A minibinder against a Saccharophagus degradans carrier domain-containing protein

The target was a carrier domain-containing protein from Saccharophagus degradans, possibly just one domain of it: MSEEIKEVVAEIFIEVFEWDTLPPVESIDQSTISNWDSMKQLSLVTAIESEFEIAFSLDTAIAITSFNKAVEAVVAHLA

The starting design was a helical minibinder of 76 residues: SEVKRELREALVEFLEEAADDPNIEEAMERLLERAARILEGDEELGERFREESRELAEEGGDPADFLYFIYGLINQ

Modelled complex:
């Protein structure tokens, strides 16, 4: 379950940021990734919502600022 | 609701266009126009949209703030 969620979220990050492979998870953080702007944020959030068929509150969407937080948000919403 | 579904479609279309073209001015104009039409029949959301659109135009509002406002309408 959680590992499956991580795999899907990783694919979304790779697609949105146009990466070849997923960087180290700890480096996937808005404070570190310089091209993580509002467009990327909304692209990430809307893709996650579509893939998992969920709807985040605005507060939750704004708080998804790392790979781990993205996974955490999905897990919490599906719990 | 149908209004929120249509707004989501409009936002996603904008994000896809913006990913291909860093000049978002035309894409933003289409988003504003489409959102205005979608909200025409919804008094509550339409009033909030018109207020936020005015703030964007008058004070050099950040397009990002407006996009988050649209996102909030979809998911509230």

The site was mostly helical, with hydrophobic target residues such as Met39, Leu42, Val45 and Leu58 alongside the polar Thr46, Glu49 and Ser50. The binder gathered Phe14, Leu15, Ile24 and Leu67 around target Met39, laid Tyr68 and Tyr71 against Leu42, and met Glu49 with Arg8, Tyr71 and Asn75. All structures and binding effects here were computed, and only experiments could confirm them.

Each candidate was made from the best design so far, which I will call the reference. My guess from the modelling was that Pro63Met strengthened binding. The proline, in binder helix 4, had no lasting contact with the target, whereas methionine reached target Met39. Its flexible, nonpolar chain plausibly extended the hydrophobic cover there, and losing proline may also have suited the helix. This became the reference.

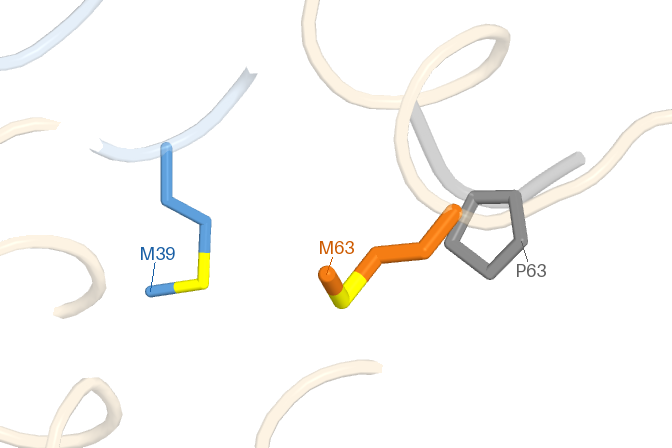
Pro63Met is shown with the old side chain in gray, the new one in orange and target Met39 in blue. Dashes in these pictures mark polar contacts in a single prediction; some don't hold up in repeat predictions, and the text doesn't count them.

Phe14Trp + Ala19Arg + Tyr71Phe was likely a major setback. Binder Phe14 and Ala19 had only grazed target Met39, but Tyr71 had packed broadly and hydrogen-bonded to target Glu49 and the Phe56 backbone. Phenylalanine lacks the hydroxyl for those bonds. Still, the candidate could not be placed reliably on the target, and no single substitution could be blamed.

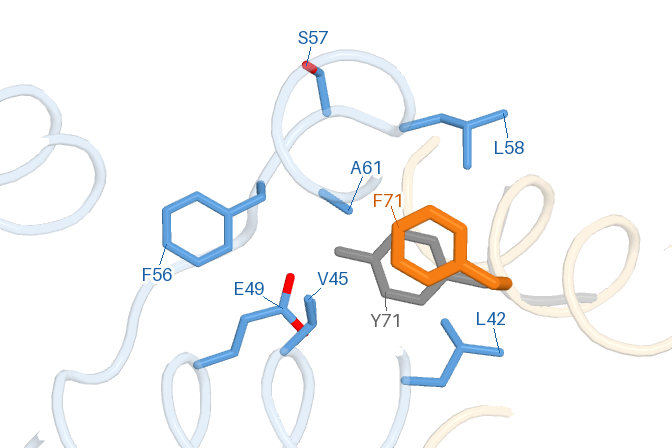
Tyr71Phe is overlaid on the earlier pose, with target Leu42, Val45, Glu49 and Phe56 among its neighbours.

For the Tyr71His variant, predicted binding deteriorated sharply. Histidine kept a hydrogen bond to target Glu49 and still touched Leu42 and Val45, but lost Thr46, Leu58, Ala61 and the Phe56 backbone bond. Binder Val12 also left target Thr46, while Asn75 picked up target Ala55. The smaller ring apparently could not span the surface that tyrosine covered.

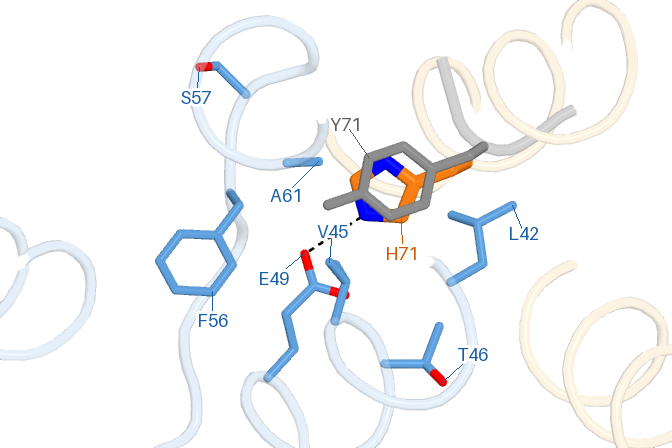
Tyr71His appears with target residues including Leu42, Val45, Glu49 and Phe56.

The Leu15Glu + Ala19Glu candidate was predicted to bind far less tightly than the reference, and it yielded no trustworthy complex. In binder helix 1, Leu15 had rested on target Met39 and Leu42, with Ala19 at the edge of Met39. Burying carboxylates against that greasy patch would probably be costly.

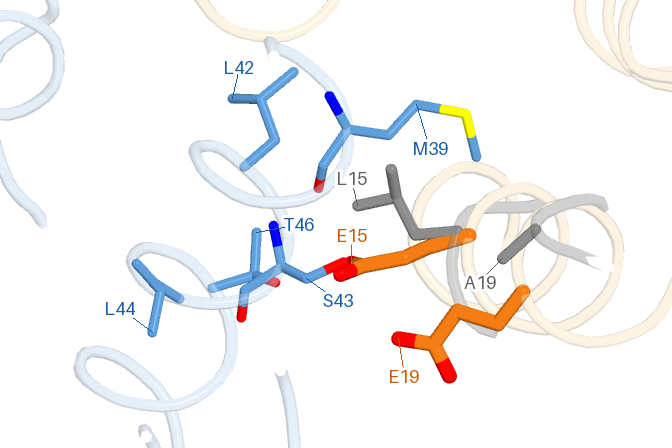
Leu15Glu + Ala19Glu is overlaid on the earlier pose, near target Met39, Leu42 and Thr46.

Following Glu2Met + Glu51Arg, the binder was expected to hold the target more tightly, and both substitutions were carried forward. Neither position, in binder helices 1 and 3, made a persistent target contact before or after, so the contacts did not explain the gain. A less negative binder may simply have suited this acidic target.

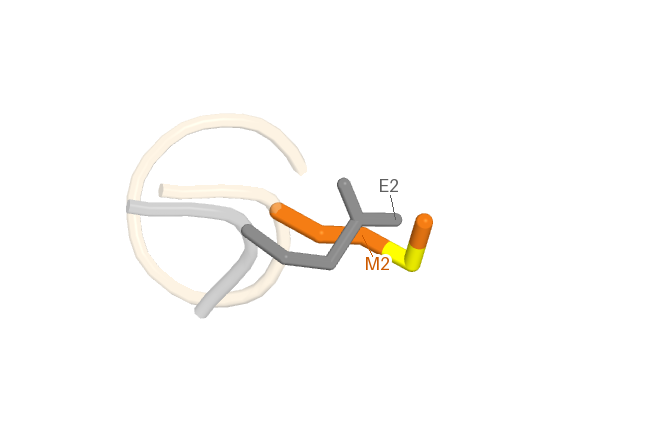
Glu2Met is shown with no target residue close enough to draw.

My reading of the prediction was that Val12Ile + Glu13Asp + Met28Phe strengthened binding. In binder helix 1, the slightly larger isoleucine packed against target Thr46 as valine had, and nearby Arg8 gained a hydrogen bond to target Ser50. Binder positions 13 and 28 stayed off the interface, though they could have acted through the fold. Their contributions could not be separated, and all three entered the reference.

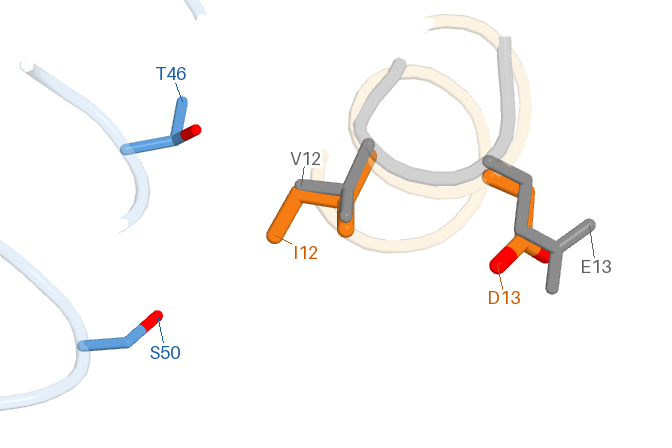
Val12Ile + Glu13Asp appears with target Thr46 and Ser50.

Ile12Val + Tyr68Phe was likely a setback. Binder Tyr68 had touched target Ser38 and Leu42, and phenylalanine added Gln41, Leu58 and Ile62. Valine still met target Thr46, but binder Arg8 lost its bond to Ser50. Wider contact at one position was therefore no guarantee of a better design.

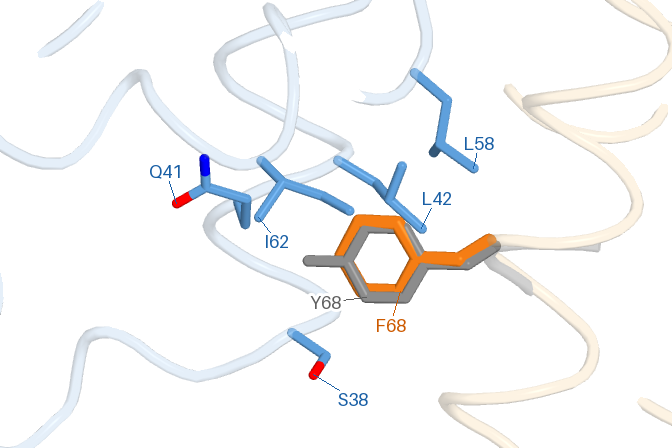
Tyr68Phe is drawn with target Ser38, Gln41, Leu42, Leu58 and Ile62.

For the Ala64Leu variant, modelled binding fell steeply. Alanine, in binder helix 4, had just brushed target Ser38, while leucine pressed against Ser38 and Met39. Binder Leu67 gained contact with Met39, but Ile24 lost it, and Arg8 lost its hydrogen bonds to target Thr46 and Ser50. I suspect the added bulk shifted how the whole binder sat.

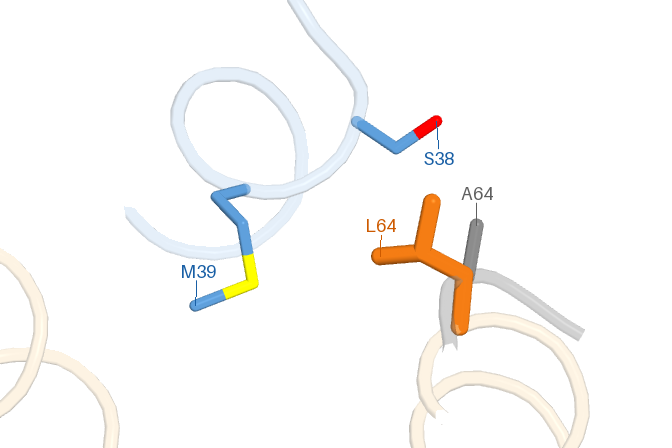
Ala64Leu is shown beside target Ser38 and Met39.

The Ala18Gln + Leu67Asn candidate was computed to bind much less tightly than the reference. Binder position 18 stayed against target Met39. At binder position 67, however, leucine's packing against target Leu42 gave way to glancing contacts with Met39 and Leu42. A polar amide on this hydrophobic surface seemed the likelier cause, although it was not tested alone.

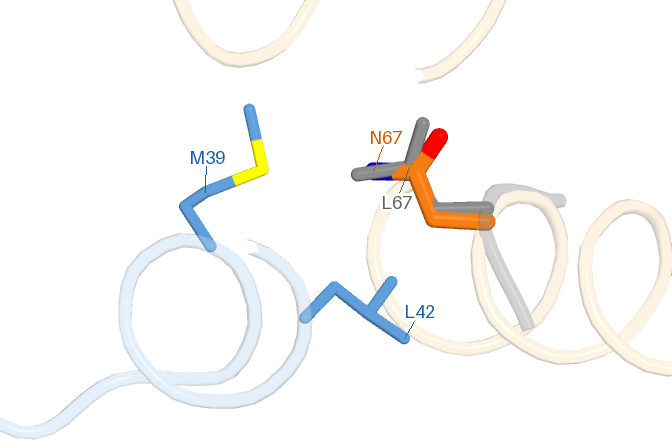
Leu67Asn is shown beside target Met39 and Leu42.

Following Arg8Asn, the binder was expected to bind far more weakly. From binder helix 1, arginine had lain against target Glu49, formed a salt bridge with it, and hydrogen-bonded to Ser50 and the Thr46 backbone. The short, neutral asparagine kept none of this. Binder Leu15, Tyr71 and Asn75 also lost contacts, suggesting that arginine helped seat the wider interface.

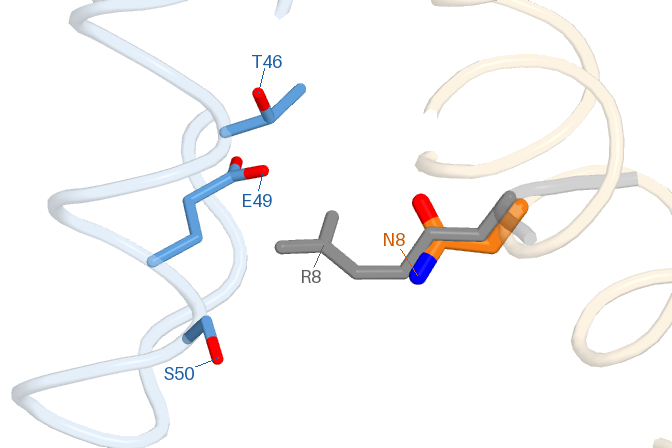
Arg8Asn appears with target Thr46, Glu49 and Ser50.

My guess from the modelling was that Leu11Ile + Gln76His greatly weakened binding. Binder Leu11 had lightly touched target Thr46; isoleucine did not, and binder Tyr71 lost its Thr46 contact too. The binder's terminal residue 76 stayed clear of the target either way. These small changes did not readily explain so large a drop.

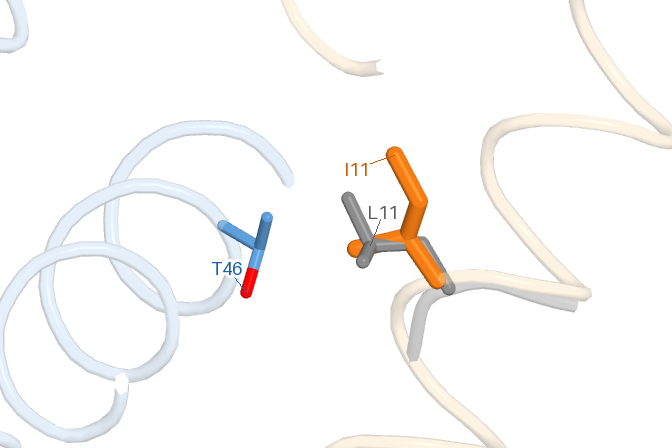
Leu11Ile is drawn with target Thr46.

Ile12Val + Ile24Ala was likely a step backward. Trimming Ile24, in binder helix 2, removed its contact with target Met39, plausibly leaving that side chain less covered. Valine kept target Thr46, but the bond from binder Arg8 to target Ser50 vanished again. That hinted that Ile12 helped position the arginine, though position 12 was never changed alone.

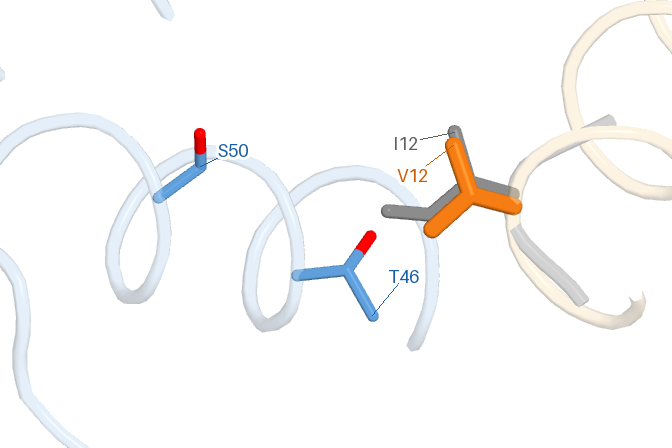
Ile12Val is drawn with target Thr46 and Ser50.

For the Arg8Gln variant, predicted binding deteriorated severely. Glutamine only skimmed target Glu49 and Ser50, without the salt bridge or hydrogen bonds of binder Arg8. Although longer than asparagine, it apparently still lacked the reach and charge that this patch favored.

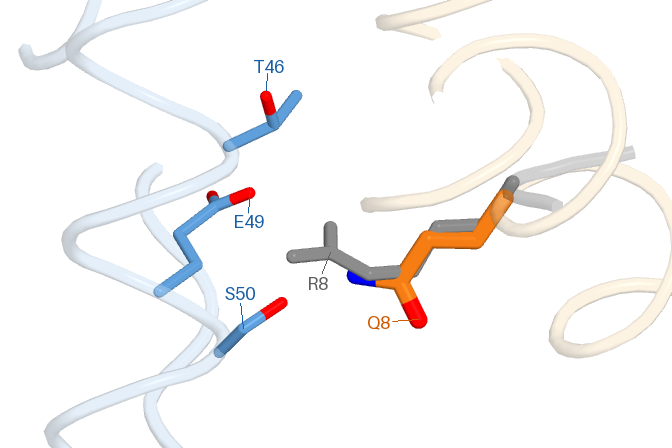
Arg8Gln is shown near target Thr46, Glu49 and Ser50.

The Leu15Arg candidate was predicted to bind far less tightly than the reference, with no dependable bound arrangement. This time the loss of binder Leu15, which had covered target Met39 and Leu42, was isolated. Together with the earlier glutamate candidate, it suggested that charge of either sign was unwelcome here.

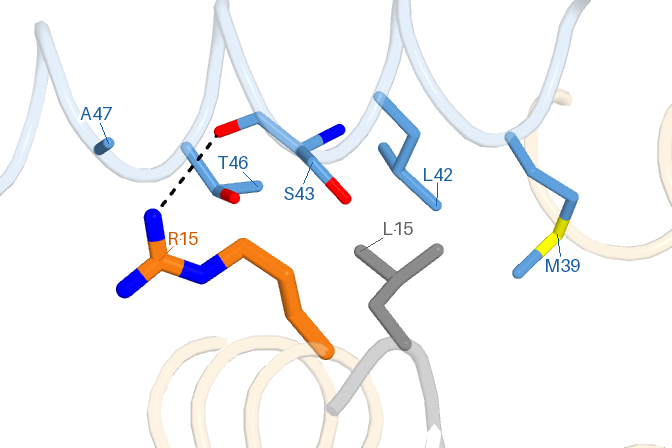
Leu15Arg appears with target Met39, Leu42, Ser43, Thr46 and Ala47.

Following Arg8Tyr + Leu67Trp + Tyr71Phe, binding was expected to be much weaker, and the binder's placement became uncertain. The substitutions removed the charge and the hydroxyl that had engaged target Glu49, and put a bulky ring where leucine had fitted against target Leu42. Any of these could have contributed.

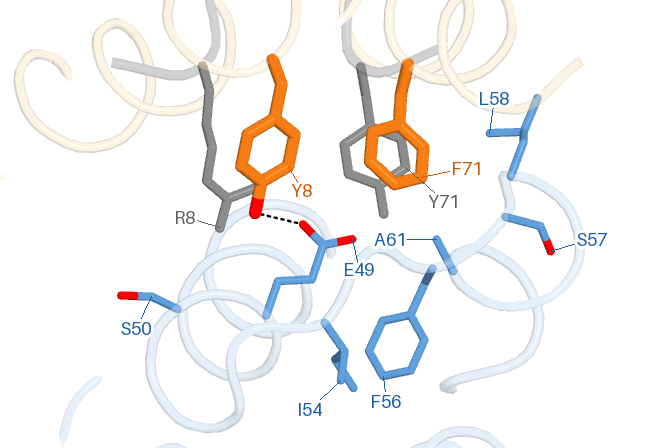
Arg8Tyr + Tyr71Phe is shown with target residues including Glu49, Ser50, Phe56 and Leu58.

My reading of the prediction was that Phe14Trp + Tyr68Ile + Gln76Met weakened binding drastically. In the reference, binder Phe14 lay against target Met39 and Tyr68 against target Ser38 and Leu42, while Gln76 had no regular partner. Reshaping both aromatic side chains may have spoiled the fit, but no reliable complex emerged to show how.

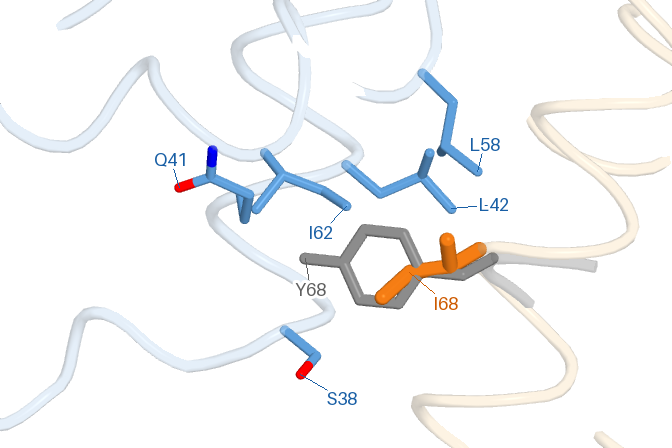
Tyr68Ile is drawn with target Ser38, Gln41, Leu42, Leu58 and Ile62.

Arg8Asp was likely a severe setback, and it left no convincing bound structure. Where binder Arg8 had paired with target Glu49, aspartate offered a short side chain of the same charge as that glutamate. Repulsion presumably compounded the loss of arginine's bonds.

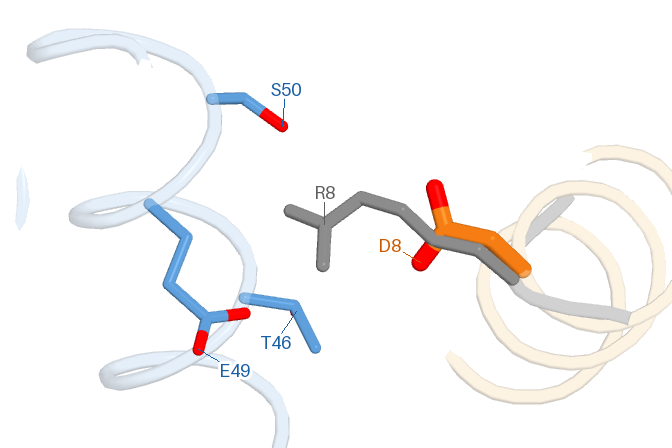
Arg8Asp is overlaid on the earlier pose, with target Thr46, Glu49 and Ser50.

The best design overall carried Glu2Met + Val12Ile + Glu13Asp + Met28Phe + Glu51Arg + Pro63Met. It was predicted to be far better than the start, with a confidently modelled interface.

Its sequence was: SMVKRELREALIDFLEEAADDPNIEEAFERLLERAARILEGDEELGERFRRESRELAEEGGDMADFLYFIYGLINQ

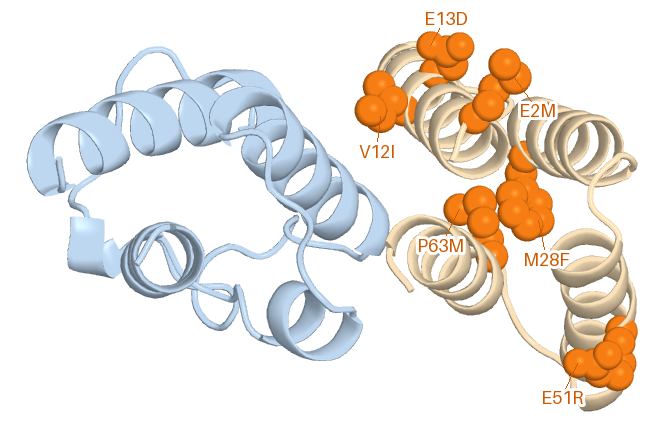
The final complex shows the target in pale blue, the binder in pale orange and the side chains that differ from the start as orange spheres.

So what did this target want? Around its Met39 and Leu42, the predictions favored a nonpolar cover, supplied by binder Phe14, Leu15, Ala18, Ile24, Met63, Leu67 and the ring of Tyr68. The cleanest evidence was for leucine at 15, methionine at 63 and a small residue at neighbouring 64.

Around target Thr46, Glu49 and Ser50, they favored a long, positive arginine at binder position 8, with Ile12 packed nearby. Tyrosine at binder position 71 joined the two regions, its ring on the hydrophobic surface and its hydroxyl, like binder Asn75, bonded to target Glu49 and the Phe56 backbone. The predictions argued against charge at binder position 15, bulk at 64, a smaller ring at 71, shorter neutral or acidic residues at 8 and, less directly, a polar residue at 67.